The target is a response regulator receiver domain-containing protein from Mesorhizobium.

Target sequence: MPILSMSRIVWALRKHTDPSGELIKSDDVRPRSNYRRLNEVAMPWIMAERCISVAVVDDDESVRRALARLLRSESIEVTGFGSGTEFLEGFSSIELHCVILDLHMPNLDGFDVLRHFARLRYRCPVIVMTGHDSTKARAESFALGAVKYLAKPFDAELLVTMIRQIAADGEARS

Starting minibinder sequence: MTRRERRRAFRRARRRFRRVLRSMPLSDEISEGETQFLLLIIFGEPTPEAYALVDEALAEYEARRAAA

Co-folded model of the target and the binder:
């Protein structure tokens, strides 16, 4: 067994060692099914047209790469951005179903990104994630237009479910 | 969450871990930081079983890399 680094131990302790993710604002995470209501058995070759595309914006390369590996294993396309600046320069060239946005990045942080989206009236849903959870950060994220808020580390299955629900809601509106 | 529900979630997370490892580009090395974050979000608790599954997945990755 590889020896755990102090960063791993500190990260796990910061989560409060609670697998439930009670810091997550739940909007009923046990819905029937928000995915694949279409006749997926009859149309397997059409499923590729419904591929969910997500941006991950986080200055931590390990988190970005880990999320890309996780989401791609669930057939979700992922584009990673290492900064708020990089994201704001690149997002309009990509059709995105949602954005997973870290709040605390150097220079241009996640709140700055959310303010920029509000100014532009950009409607792509944003899931916020943060390693420095607080009541104030959560409230401000929602006030600026985030649709979900997750404290790191979060439940991987919950994140995937949220993404699929968001994508399904977006298709129903179009 | 009951112990039985946790075991089922654990098995699902293990399958996802294997899928993630199979999906990664072979040209890229898996970093320890990526592995640590995936461990935390998939398993939630750092149990001996979780670490053993990670070690098993890494051993499979190393074997495939050596065979290529």
């Amino acid at each position: 067994m590889p020896i755990l680094s102090m960063s791993r131990i500190v990260w796990a302790l910061r989560k409060h060692t609670d697998p439930s993710g009670e810091l997550i604002k739940s909007d009923d995470v046990r819905p029937r099914s928000n995915y694949r209501r279409l006749n997926e058995v009859a149309m397997p070759w059409i499923m590729a047209e419904r591929c969910i595309s997500v941006a991950v914006v986080d200055d931590d390369e390990s988190v970005r790469r880990a999320l890309a590996r996780l989401l791609r294993s669930e057939s979700i396309e992922v584009t990673g951005f290492g900064s708020g600046t990089e994201f704001l320069e690149g997002f309009s060239s990509i059709e995105l179903h949602c954005v997973i946005l870290d709040l605390h990045m150097p220079n241009l942080d996640g709140f700055d990104v959310l303010r920029h989206f509000a100014r532009l009236r950009y409607r792509c849903p944003v899931i916020v994630m943060t390693g420095h959870d607080s009541t104030k950060a959560r409230a401000e994220s929602f006030a600026l237009g985030a649709v979900k808020y997750l404290a790191k580390p979060f439940d991987a299955e919950l994140l995937v479910t949220m993404i699929r629900q968001i994508a399904a809601d977006g298709e129903a509106r179009s | 969450m009951t112990r039985r529900e946790r075991r089922r979630a654990f098995r699902r997370a293990r399958r996802r871990f294997r899928r993630v490892l199979r999906s990664m580009p072979l040209s890229d090395e898996i970093s320890e930081g990526e592995t640590q974050f995936l461990l935390l979000i998939i398993f939630g608790e750092p149990t001996p079983e979780a670490y053993a599954l990670v070690d098993e997945a890494l051993a499979e990755y190393e074997a495939r890399r050596a065979a290529a």

Every gain, loss and neutral effect described here, like every structure, is computed rather than measured.

## Step 1: Glu34 to Lys

What happens when Glu34, in the binder's second helix, becomes Lys? The mutation is predicted to weaken binding greatly. Glu34 rests against the target's Ser62 and forms salt bridges with its Arg65 and Arg69. The variant cannot be placed reliably, but Lys presumably forfeits both bridges and brings like charges together.

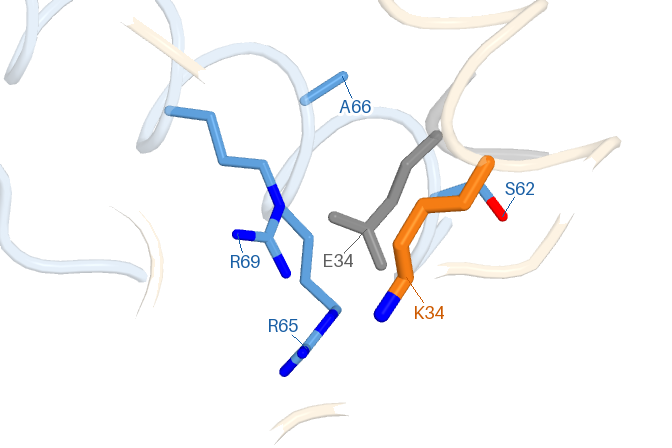
Glu34 (gray) to Lys (orange), overlaid on the parent's pose, with target Ser62, Arg65, Ala66 and Arg69 in blue. Dashes in these pictures mark polar contacts in a single prediction; the description keeps to bonds found in a majority of the models.

## Step 2: Ile41 to Glu

How does Ile41 to Glu, further along that helix, fare? It is expected to reduce affinity. Ile41 nestles against target Pro153, Phe154 and Ala156, sharing a backbone hydrogen bond with Ala156. The variant's pose is uncertain, though a carboxylate probably suits this nonpolar patch poorly.

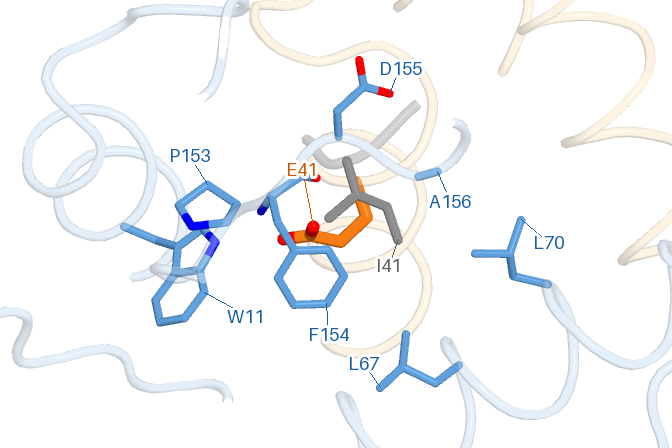
Ile41 to Glu on the parent's pose, with target residues including Pro153, Phe154 and Ala156.

## Step 3: Glu34 to Leu

What follows from changing the binder's Glu34 to uncharged Leu? The result is a predicted loss, with no dependable model of the complex. Leu cannot form salt bridges with target Arg65 and Arg69, which suggests that removing the acid is costly even without adding a positive charge.

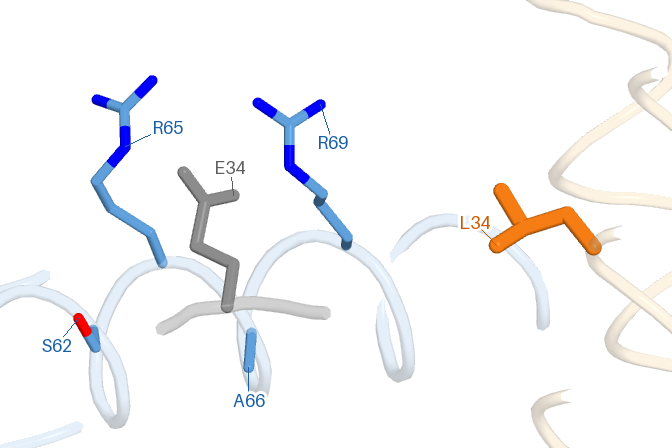
Glu34 to Leu on the parent's pose, beside target Ser62, Arg65, Ala66 and Arg69.

## Step 4: Glu34 to Val

And if the binder's Glu34 becomes Val? This is predicted to be severely damaging, and the binding geometry is unresolved. Val also lacks the charge to pair with the target's arginines. Its shorter, beta-branched side chain is less suited to helices, perhaps explaining why it fares worse than Leu.

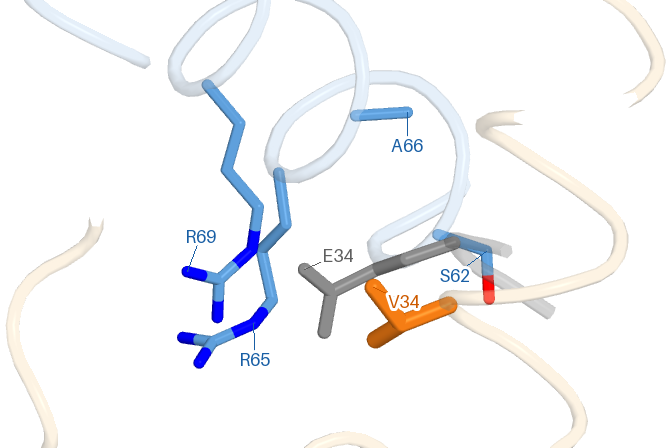
Glu34 to Val on the parent's pose, beside target Ser62, Arg65, Ala66 and Arg69.

## Step 5: Arg12 to Lys

What does Arg12 to Lys do in the binder's first helix? Predicted affinity hardly changes. Arg12 forms a salt bridge with target Glu157, whereas Lys finds no lasting partner as the pose shifts. That bridge appears dispensable, and the starting design remains the parent.

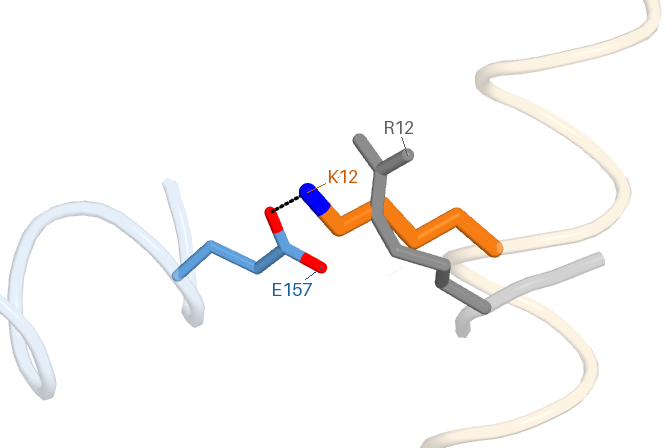
Arg12 to Lys, shown with target Glu157.

## Step 6: Leu39 to Ile

How does the binder respond to Leu39 to Ile in its second helix? The mutation is expected to enhance affinity substantially, and the variant becomes the parent. Neither side chain holds a consistent contact with the target. The pose shifts, bringing binder Leu21 against target Arg69 while binder Val20 leaves target Arg69, Leu70 and Ser73. These contacts do not readily explain the gain, which may be indirect.

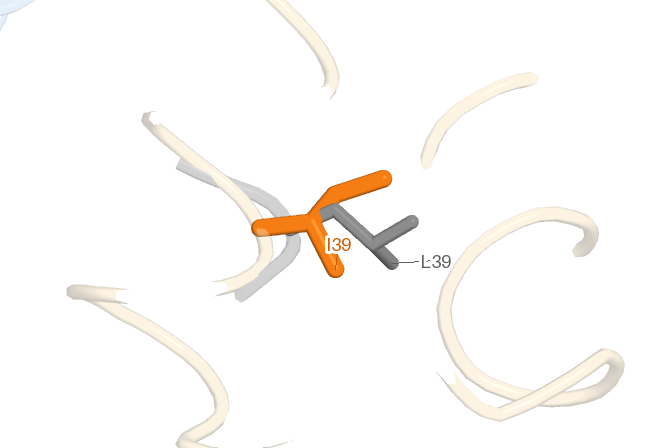
Leu39 to Ile, with the old binder overlaid on the new pose and no target residue near enough to draw.

## Step 7: Arg22 to Lys

What is the effect of Arg22 to Lys in the first helix? It is predicted to be tolerated, leaving the parent unchanged. Arg22 lies against target Ser73 and hydrogen-bonds to its backbone, while Lys only grazes it. This interaction seems to contribute little.

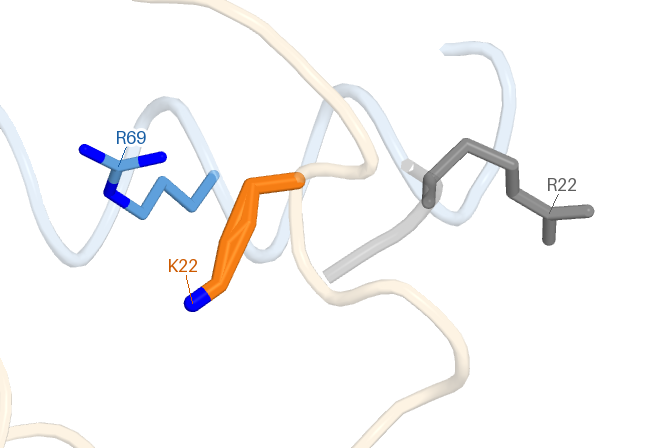
Arg22 to Lys near target Arg69, with the old binder overlaid on the new pose.

## Step 8: Phe37 to Gly

What comes of changing Phe37 to Gly in the second helix? Binding is predicted to weaken. The ring contacts target Val63, Ala66, Leu67 and Phe154, whereas Gly scarcely reaches Ala66. The pose shifts and trades other contacts, gaining a salt bridge from binder Asp28 to target Arg69. That apparently cannot replace the lost hydrophobic packing.

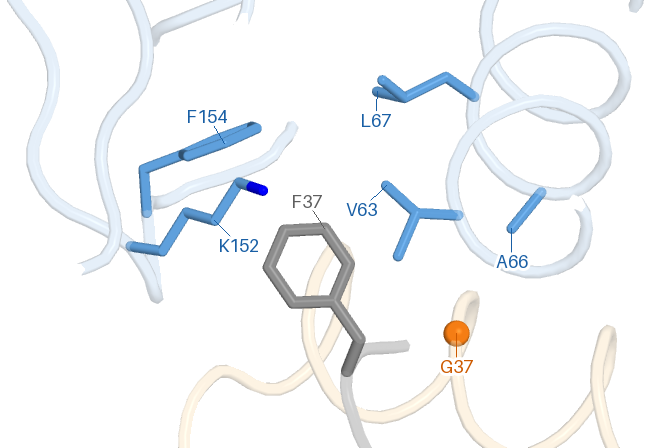
Phe37 to Gly, with target Val63, Ala66, Leu67, Lys152 and Phe154.

## Step 9: Glu34 to Arg

How does Glu34 to Arg fare in the parent carrying Ile39? It brings a large predicted loss. Glu34 still pairs with target Arg65 and Arg69, and the variant yields no trustworthy pose. Since both basic and nonpolar replacements fall short, the negative charge is probably what this position needs.

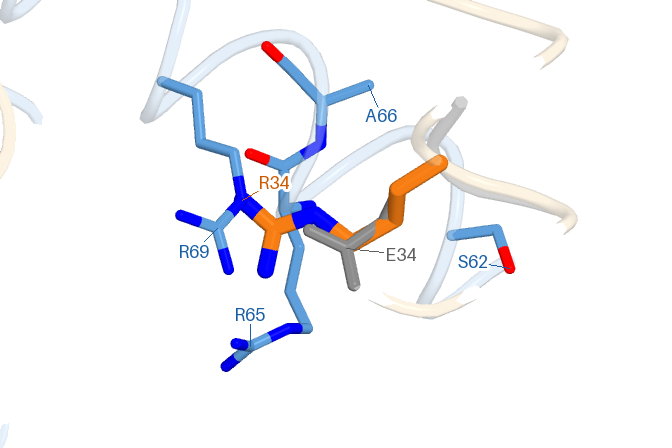
Glu34 to Arg on the parent's pose, beside target Ser62, Arg65, Ala66 and Arg69.

## Step 10: Ile30 to Asp

What happens when Ile30, in the loop between the binder's first two helices, becomes Asp? The predicted effect is neutral, so Ile stays. Packing against target Arg69 gives way to salt bridges with Arg65 and Arg69, and in the shifted pose binder Arg16 and Arg19 pair with target Glu74. Extra salt bridges need not help, possibly because stripping water from charged groups offsets their attraction.

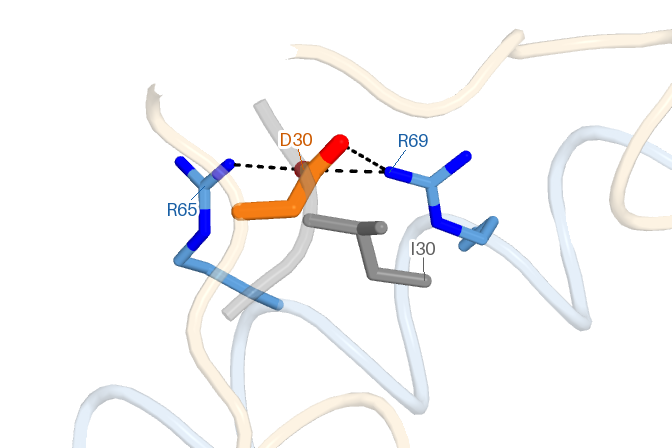
Ile30 to Asp, with target Arg65 and Arg69.

## Step 11: Ile42 to Val

Where does Ile42 to Val, in the second helix, lead? Affinity is expected to fall. Both residues only brush target Ala156, and the altered pose even adds contacts from binder Val20 and Met24. The contacts leave this loss unexplained, although the extra methyl group of Ile might support the binder's own packing.

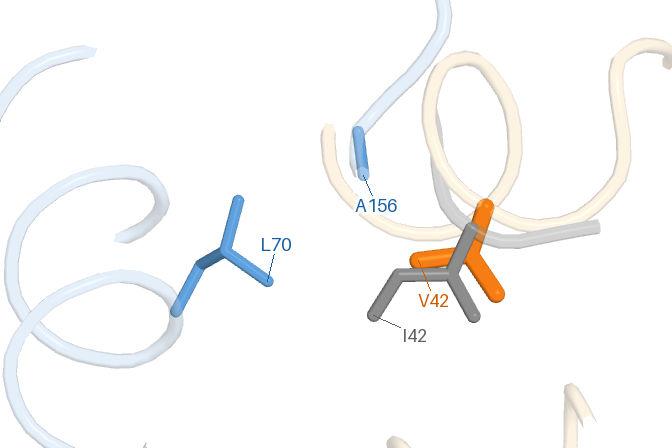
Ile42 to Val, with target Leu70 and Ala156.

## Step 12: Glu29 to Pro

What does Glu29 to Pro do in the binder's loop? It is predicted to strengthen binding markedly, and it joins Ile39 in the parent. The Glu29 backbone hydrogen-bonds to target Arg65 and Arg69, while Pro keeps only the bond to Arg69. As the pose shifts, binder Arg16 meets target Leu70, binder Arg16 and Arg19 form salt bridges with target Glu74, and binder Leu21 leaves target Arg69.

Proline restricts backbone motion and may hold the loop in a useful shape. The Glu74 bridges alone are an unlikely explanation, since they also appear with the neutral Ile30 to Asp.

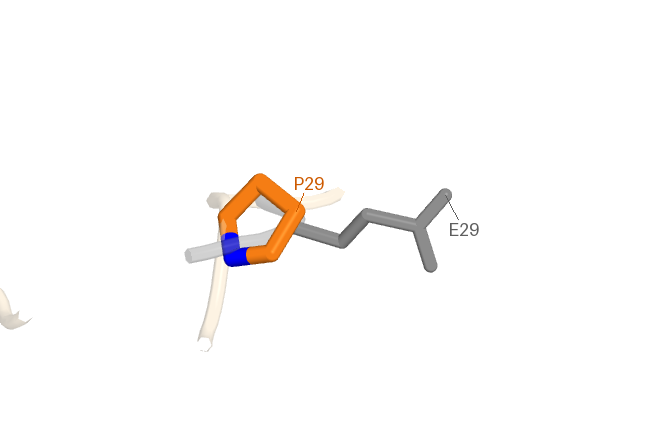
Glu29 to Pro, with no target residue close enough to show.

## Step 13: Arg12 to His

How does Arg12 to His in the first helix compare with this parent? Binding is predicted to stay about the same, and Arg is retained. A hydrogen bond replaces the salt bridge to target Glu157. As with Lys, the position appears permissive.

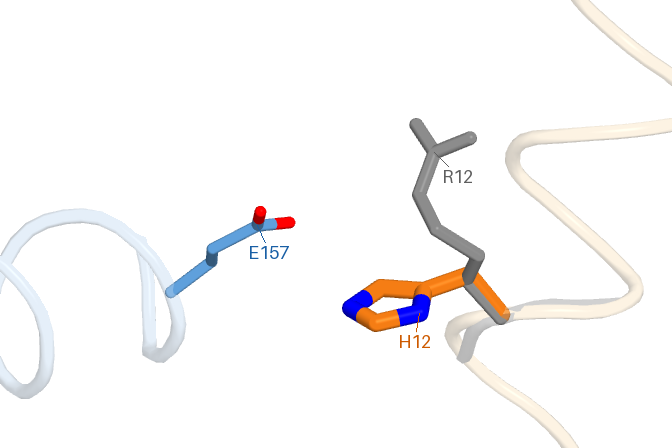
Arg12 to His near target Glu157, with the old binder overlaid on the new pose.

## Step 14: Asp28 to Glu

What results from Asp28 to Glu in the loop? The mutation is predicted to be tolerated but is not carried forward. Asp28 forms salt bridges with target Arg65 and Arg69, plus a backbone hydrogen bond to Arg69. Glu keeps just the Arg69 bridge, and the shifted pose loses some packing by binder Ile30 and Glu34. The exact geometry of this acid seems to matter little.

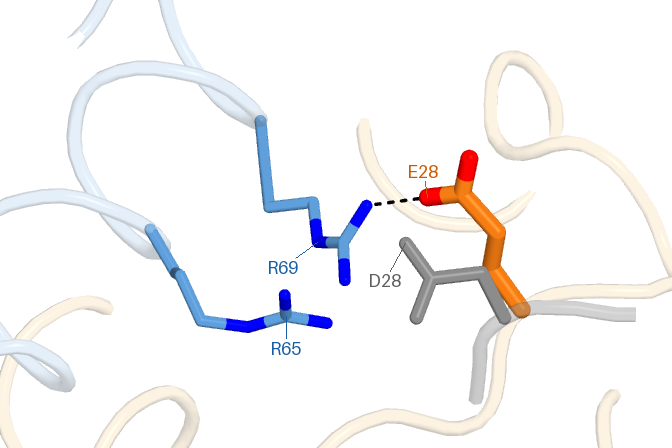
Asp28 to Glu, with target Arg65 and Arg69.

## Step 15: Phe37 to Met

What happens when the binder's Phe37 becomes Met? The mutation is expected to reduce affinity. Met still reaches target Val63 and Ala66 but misses Leu67 and Phe154. Binder Glu34 also loses target Ser62, and binder Ile41 loses target Pro153. Together with Gly, this suggests that the patch needs the breadth of the ring.

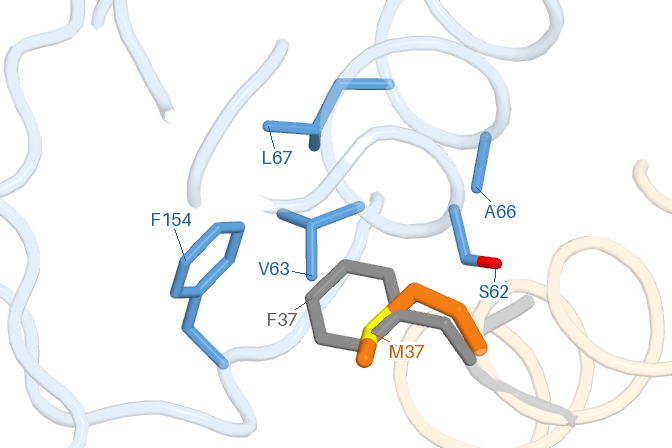
Phe37 to Met, with target Ser62, Val63, Ala66, Leu67 and Phe154.

## What the predictions favor

The best design carries Leu39 to Ile and Glu29 to Pro, a large predicted gain over the start, with a confidently modelled interface.

Final sequence: MTRRERRRAFRRARRRFRRVLRSMPLSDPISEGETQFLILIIFGEPTPEAYALVDEALAEYEARRAAA

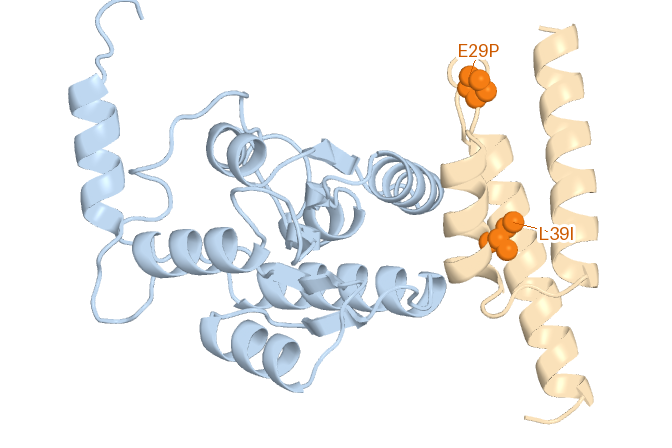
The final complex, with the target pale blue, the binder pale orange, and binder Pro29 and Ile39 as orange spheres.

The predictions favor a binder anchored by its second helix. Position 34 calls for an acid, Glu, facing target Arg65 and Arg69. Position 37 favors a Phe ring spanning target Val63, Ala66, Leu67 and Phe154, and position 41 a nonpolar Ile against target Pro153, Phe154 and Ala156. Binder Pro29, Ile39 and Ile42 are also preferred, perhaps because they shape the binder itself.

Binder positions 12, 22, 28 and 30 accept the replacements tried, without predicted benefit. The changes to avoid are basic or nonpolar residues at 34, losing the ring at 37, an acid at 41 and shortening Ile42.